# Designing a minibinder against a DeoR-like sensor domain

The target is a DeoR-like transcriptional repressor C-terminal sensor domain-containing protein from an unclassified Streptomyces.

Target sequence: MLYLDAGTTCQEVVPLLAARTVDTLNIDLAFLSTGAWDLLHGVTSHSSDKVLLKQAVMRSAASVTLLADSTKWGDVERFAVARLDEFDSVVTDAGLPSEVVDSIEARGPKALRAE

Starting binder sequence: SLEERRRSYREAIAETERAIAEAKKKGSEKDKKVVIFGRAILEPMEKDASPDSIVVPVDVFEDILNN

Backbone model:
């Protein structure tokens, strides 16, 4: 059963319970987003509640893809979510220069600029 | 069960398609990003995942729209 059909609202109100539920799942594919990401710090967030859920999903998933807005590249927020090498793939948009995409791939994940 | 997994997989696709459709109606710069990233989710669901896969899109559109 996919938590997200009910979990978006629960995620905002009871993130610890959502994280505990996810720990019991065998997830095949996970897609995570971020409002802040860079080369040195990876994915960060201003919301500690989002961190708990995102980390639980990453622990339980066989494959994790990051969906990250190019305009948020270089931003660093207070709470660490994950390093870039913890993702199997990163998808961004055409706003990210190819040399930055190459730097991300050098960290381990496959990278794609979607249009 | 297997049937429940297939239903959840179809529901993940349907939710993504609805998000894309809503974003096309709104048309802001952020909504254009919802279309782009929504399409990037659909491709691996259809190509790389089976109908009985557990697929989890966490905050994909909320982060785009609110940040």
């Amino acid at each position: 059963m996919l938590y997200l059909d009910a979990g978006t609202t629960c995620q905002e109100v009871v993130p610890l319970l959502a994280a505990r539920t996810v720990d019991t799942l065998n997830i095949d594919l996970a897609f995570l987003s971020t409002g802040a990401w860079d080369l040195l710090h990876g994915v960060t967030s201003h919301s500690s509640d989002k961190v708990l859920l995102k980390q639980a999903v990453m622990r339980s998933a066989a494959s994790v893809t990051l969906l990250a807005d190019s305009t948020k590249w270089g931003d660093v927020e207070r709470f660490a979510v994950a390093r870039l090498d913890e993702f199997d793939s990163v998808v961004t948009d055409a706003g990210l220069p190819s040399e930055v995409v190459d730097s991300i791939e050098a960290r381990g994940p496959k990278a794609l600029r979607a249009e | 069960s297997l049937e429940e997994r297939r239903r959840s997989y179809r529901e993940a696709i349907a939710e993504t398609e609805r998000a894309i459709a809503e974003a096309k109606k709104k048309g802001s710069e952020k909504d254009k990003k919802v279309v782009i990233f929504g399409r990037a989710i659909l491709e691996p669901m259809e190509k790389d995942a089976s109908p009985d896969s557990i697929v989890v899109p966490v905050d994909v559109f909320e982060d785009i729209l609110n940040n």

All structures and binding effects described here are predicted by computation rather than measured in a laboratory.

## The binder's strand and second helix

The binder bearing Pro57Leu is predicted to engage the target far more tightly than the starting design does. Pro57, in the binder's strand, only grazes target Phe31, whereas leucine packs against the ring. Nearby, binder Val60 gains contact with target Leu32, and binder Val58 replaces Asp59 against target Lys54. Leucine plausibly helps both by covering nonpolar surface and by freeing the strand from proline's backbone constraints. The substitution is carried forward.

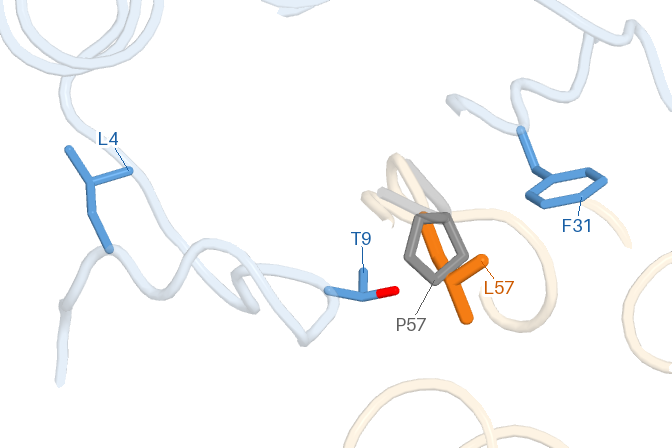
Pro57Leu, with the old side chain in gray, the new one in orange, and target Leu4, Thr9 and Phe31 in blue. The close-ups each come from a single predicted structure, whose polar contacts are dashed; the text follows the consensus of the predictions, so the two can differ.

Think of Ile36Leu as a neutral substitution for predicted binding. In the binder's second helix, either isomer rests against target Ala114 and Glu115. Leucine also reaches target Asp93, to no apparent benefit, so Ile36 stays.

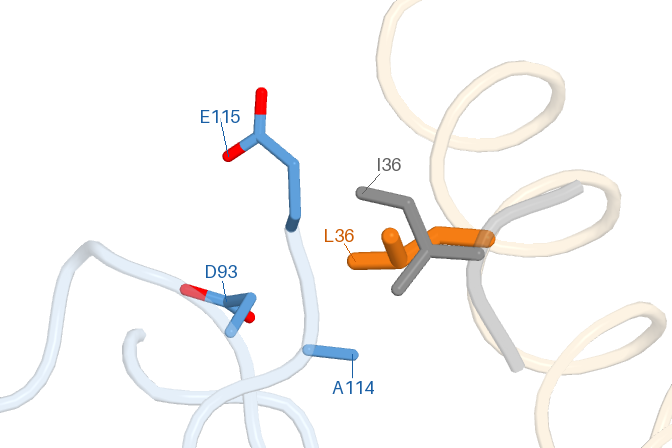
Ile36Leu beside target Asp93, Ala114 and Glu115.

## The first helix and the approach to the strand

For Glu11Ser, computed binding is flat. Glu11, in the binder's first helix, lies against target Thr8, while the shorter serine has no lasting partner. That contact appears dispensable, and the design is left unchanged.

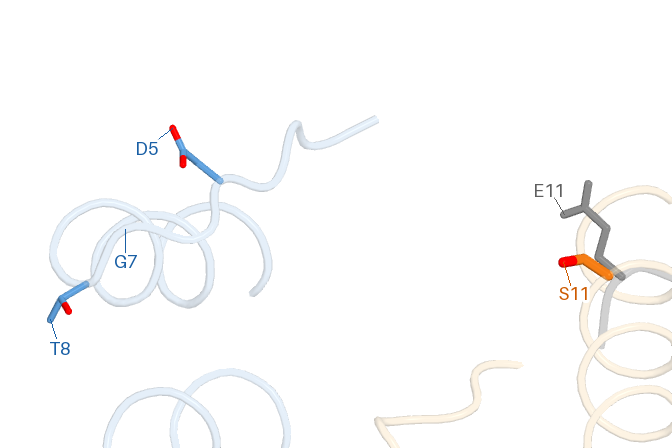
Glu11Ser near target Asp5, Gly7 and Thr8.

Judged against the best design so far, Glu15Leu confers diminished predicted binding. Neither side chain makes steady contact with the target from this first-helix position. Binder Asn67 loses its packing against target Gly35, but the contacts offer no direct explanation. Leucine is not adopted.

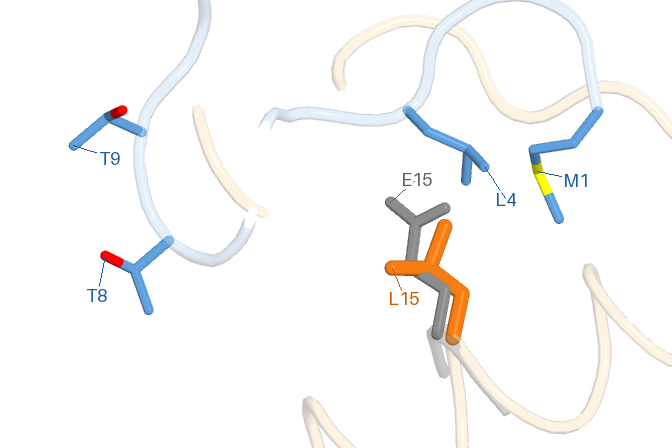
Glu15Leu with target Met1, Leu4, Thr8 and Thr9.

Relative to the best design so far, Asp52Ser is expected to bind worse. Asp52, in the loop before the binder's strand, only brushes target Asp28. Serine loses even that, and the binder shifts on the target. Aspartate may help set the loop's shape, and it is retained.

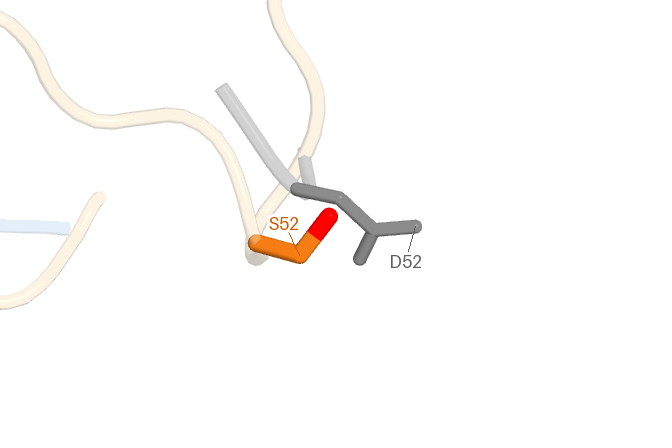
Asp52Ser, with no target residue close enough to be drawn.

The variant Glu15Gln/Asp48Tyr/Ile54Tyr outperforms the best design so far in predicted binding. Binder Gln15 lightly touches target Tyr3, while position 48 in the second helix has no steady contact before or after. In the loop, Tyr54 packs against target Leu25 where isoleucine met Ile27, and it preserves the backbone hydrogen bonds to target Asp28 and Leu29. Binder Met45 replaces Pro44 against target Phe31, and binder Ser53 leaves target Asp28. No single substitution can be credited, and all three are carried forward.

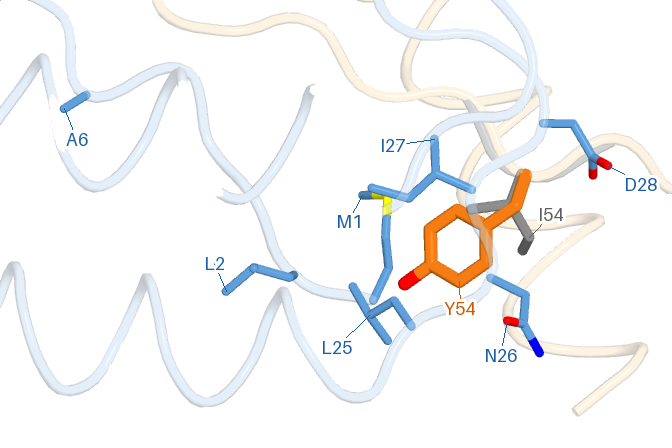
Ile54Tyr with nearby target residues, including Leu25, Ile27 and Asp28.

## Around target Phe31

The binder bearing Val60Trp is predicted to hold the target far less tightly than the best design so far does. Val60, in the binder's third helix, nestles against target Phe31, Leu32 and Leu67, and its backbone hydrogen-bonds to target Ser33. Tryptophan keeps only the Leu67 contact, and packing rearranges as far away as binder Lys33 and Tyr54. The indole is probably too bulky for this site, so valine stays.

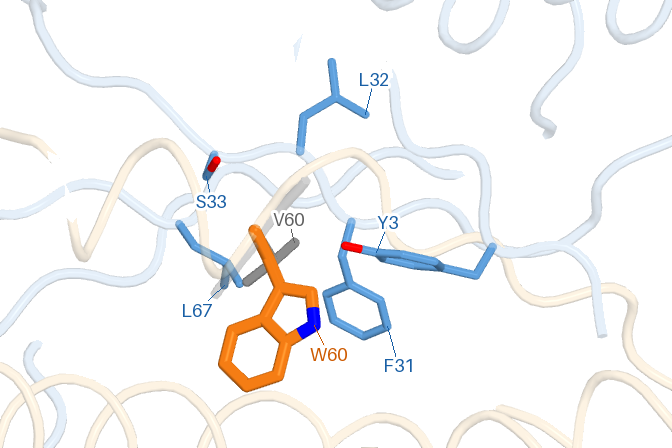
Val60Trp among target Tyr3, Phe31, Leu32, Ser33 and Leu67.

Think of the reversion Leu57Pro as a large downgrade to predicted binding. Leucine packs against target Phe31, but with proline the binder cannot be placed reliably, so its contacts are unknown. The result supports the inference that proline suits this strand poorly, and Leu57 remains.

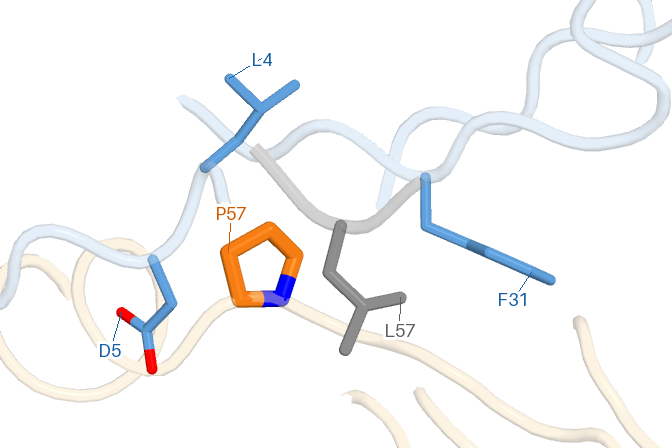
Leu57Pro laid onto the earlier design's pose, with target Leu4, Asp5 and Phe31.

For Pro44Ile, computed binding is up. Pro44, in the binder's second helix, has no steady target contact at this stage, whereas isoleucine reaches target Phe31. Binder Val55 meanwhile loses its packing against target Leu29. The gain may reflect better burial of the aromatic ring, removal of a proline from a helix, or both. Ile44 is carried forward.

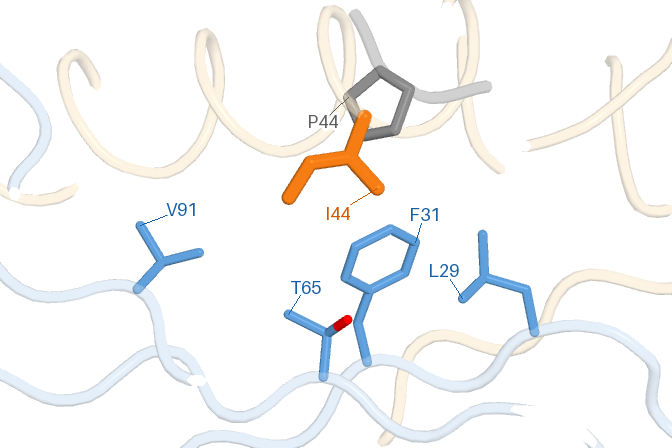
Pro44Ile with target Leu29, Phe31, Thr65 and Val91.

## Along the second helix and the strand

Judged against the best design so far, Lys33Ala confers essentially no change in predicted binding. Lys33, in the binder's second helix, forms salt bridges with target Asp69 and Asp93, while alanine merely grazes Asp69. These charge pairs may contribute little because water competes for both partners. Lys33 stays.

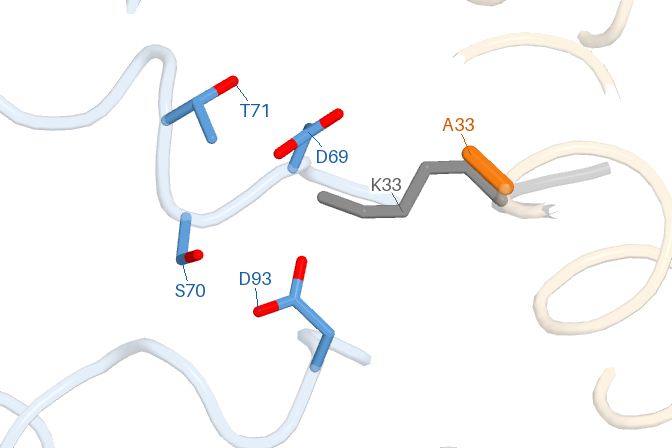
Lys33Ala beside target Asp69, Ser70, Thr71 and Asp93.

Met45Val/Tyr54Leu/Asp59Gln is expected to bind about as well as the best design so far. Binder Val45 meets target Phe31 as methionine does. Leu54 gives up target Leu25 but keeps Ile27 and the backbone hydrogen bonds. Just after the binder's strand, Gln59 trades faint contacts with target Ser33 and Lys50 for a hydrogen bond to the backbone of target Leu4. The effects may be small or may cancel, and none of the substitutions is kept.

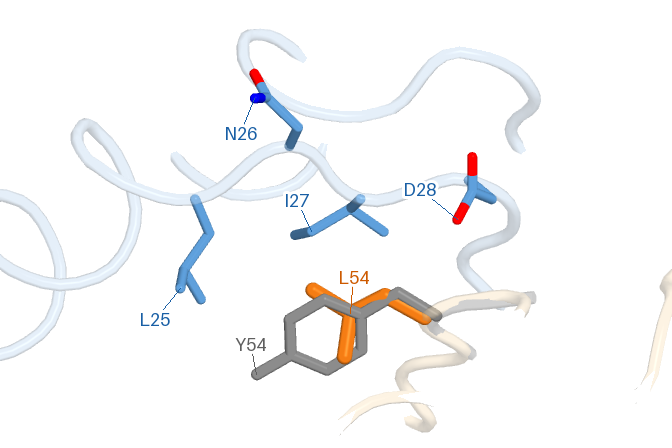
Tyr54Leu beside target Leu25, Asn26, Ile27 and Asp28.

The Phe37Trp variant underperforms the best design so far in modelled binding. From the binder's second helix, Phe37 contacts target Leu67, Ala68, Asp69, Val91 and Thr92. Tryptophan retains only Thr92, lying instead against target Asp93 and Ala114. Binder Ile44 gains target Leu112, but the salt bridge from binder Lys33 to target Asp93 disappears, as does the hydrogen bond from binder Val60 to target Ser33. The larger ring seems not to fit where phenylalanine sits, so Phe37 remains.

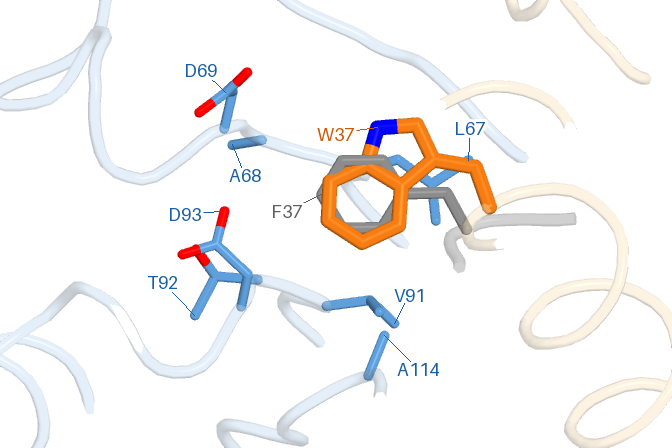
Phe37Trp among target residues including Leu67, Val91, Thr92, Asp93 and Ala114.

The binder bearing Val58Asn is predicted to engage the target about as tightly as the best design so far does. Both strand residues pair with the backbone of target Phe31 and touch Leu32. Asparagine exchanges packing against target Leu53 and Val57 for a hydrogen bond to target Lys54, apparently an even trade. Valine is retained.

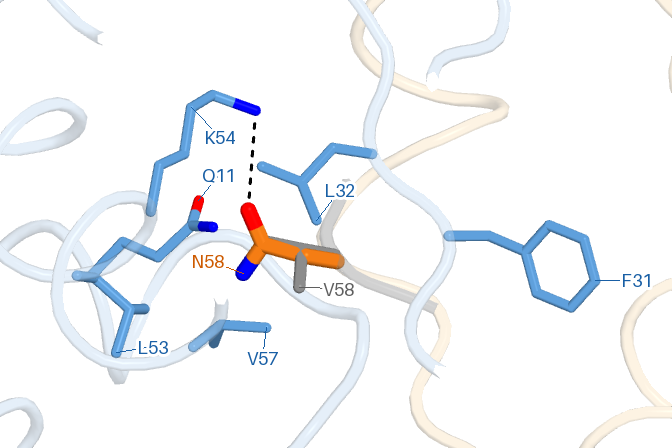
Val58Asn with target residues including Phe31, Leu32, Leu53, Lys54 and Val57.

## The strand and its periphery

Think of Glu11Phe/Asp59Thr/Glu62Asn as neutral for predicted binding. Binder Phe11 and Asn62 (in the third helix) skim target Tyr3 and Lys50, respectively, where the glutamates have no steady partners. Thr59 replaces aspartate's glancing contacts with a backbone hydrogen bond to target Asp5. Together these contacts bring no evident advantage, and the variant is set aside.

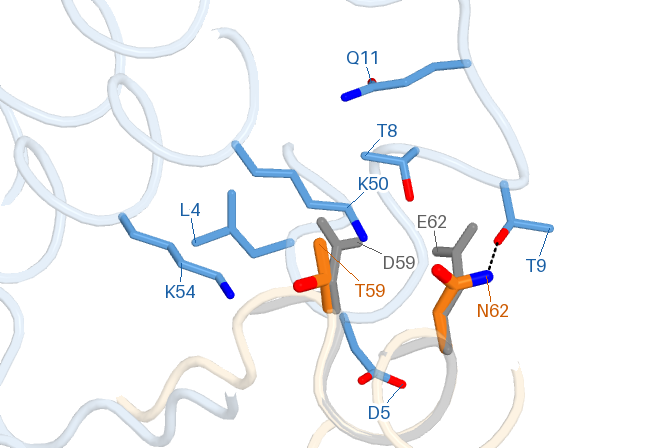
Asp59Thr/Glu62Asn with target residues including Leu4, Asp5, Lys50 and Lys54.

For Gln15Glu/Tyr54Phe/Asn67Asp, computed binding is level. Binder position 15 has no steady contact either way. Phe54 reproduces tyrosine's contacts, suggesting that the hydroxyl is unnecessary. At the binder's C terminus, Asn67 touches target Gly35 and makes a backbone hydrogen bond to target Lys72, whereas aspartate simply rests against Lys72. Binder Phe37 also gains target Asp93. The substitutions are not adopted.

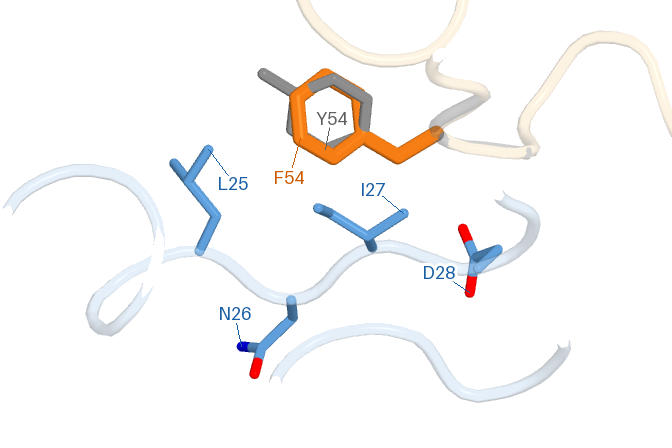
Tyr54Phe beside target Leu25, Asn26, Ile27 and Asp28.

Judged against the best design so far, Gln15Arg leaves predicted binding much the same. The long arginine reaches from the binder's first helix to target Thr8, where glutamine now has no lasting contact. As at binder position 11, touching Thr8 seems to matter little. Gln15 stays.

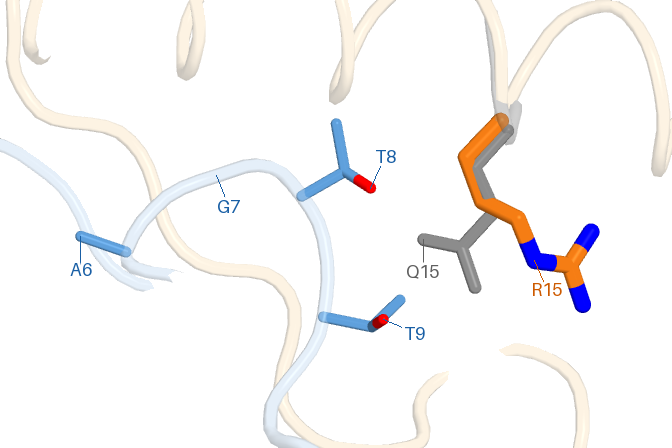
Gln15Arg near target Ala6, Gly7, Thr8 and Thr9.

Relative to the best design so far, Leu57Met is expected to bind about the same. Methionine covers target Phe31 as leucine does, and binder Val56 gains contact with target Val57. Either nonpolar side chain appears to suit this strand position, and leucine is kept.

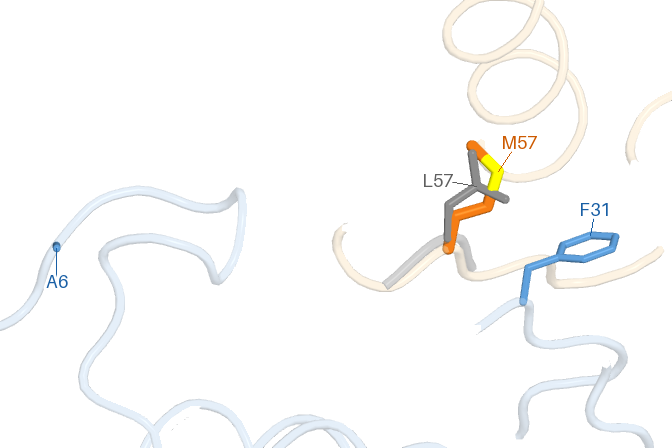
Leu57Met beside target Ala6 and Phe31.

## The interface as a whole

The best design overall carries Glu15Gln/Pro44Ile/Asp48Tyr/Ile54Tyr/Pro57Leu. It is predicted to bind far better than the starting design, and its interface is modelled with confidence.

Final binder sequence: SLEERRRSYREAIAQTERAIAEAKKKGSEKDKKVVIFGRAILEIMEKYASPDSYVVLVDVFEDILNN

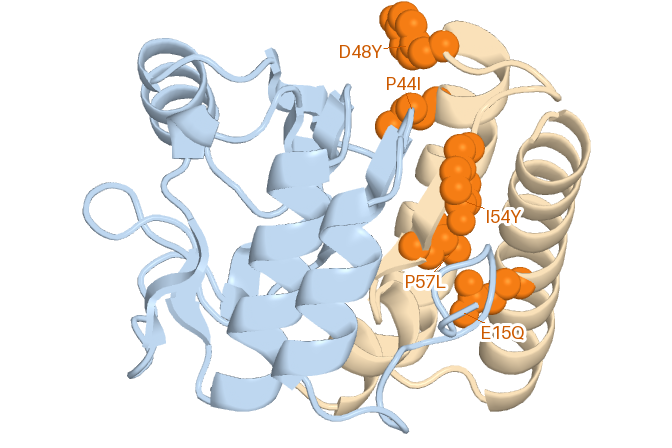
The whole final complex, with the target in pale blue, the binder in pale orange and side chains that differ from the start as orange spheres.

The predictions favor a binder that pairs its backbone with the target's strand. Binder Tyr54, Val56 and Val58 hydrogen-bond along target Asp28, Leu29 and Phe31, while binder Ile41, Ile44, Met45, Val55, Leu57 and Val60 surround the Phe31 ring with nonpolar side chains. Leucine or methionine suits binder position 57, and isoleucine suits 44. Positions 54 and 58 appear more permissive, with backbone pairing preserved in every substitution tried there.

Polar contacts are less clearly rewarded. The salt bridges of binder Lys33 seem dispensable, and those from binder Asp63 to target Lys50 and Lys54 remain untested. Despite making little contact, binder position 52 fares better with aspartate than serine, and position 15 with a polar residue than leucine.

Above all, the predictions favor a compact valine at binder position 60 and phenylalanine at 37, both against target Leu67. They argue against tryptophan at either site, and against proline at binder position 44 or, especially, 57.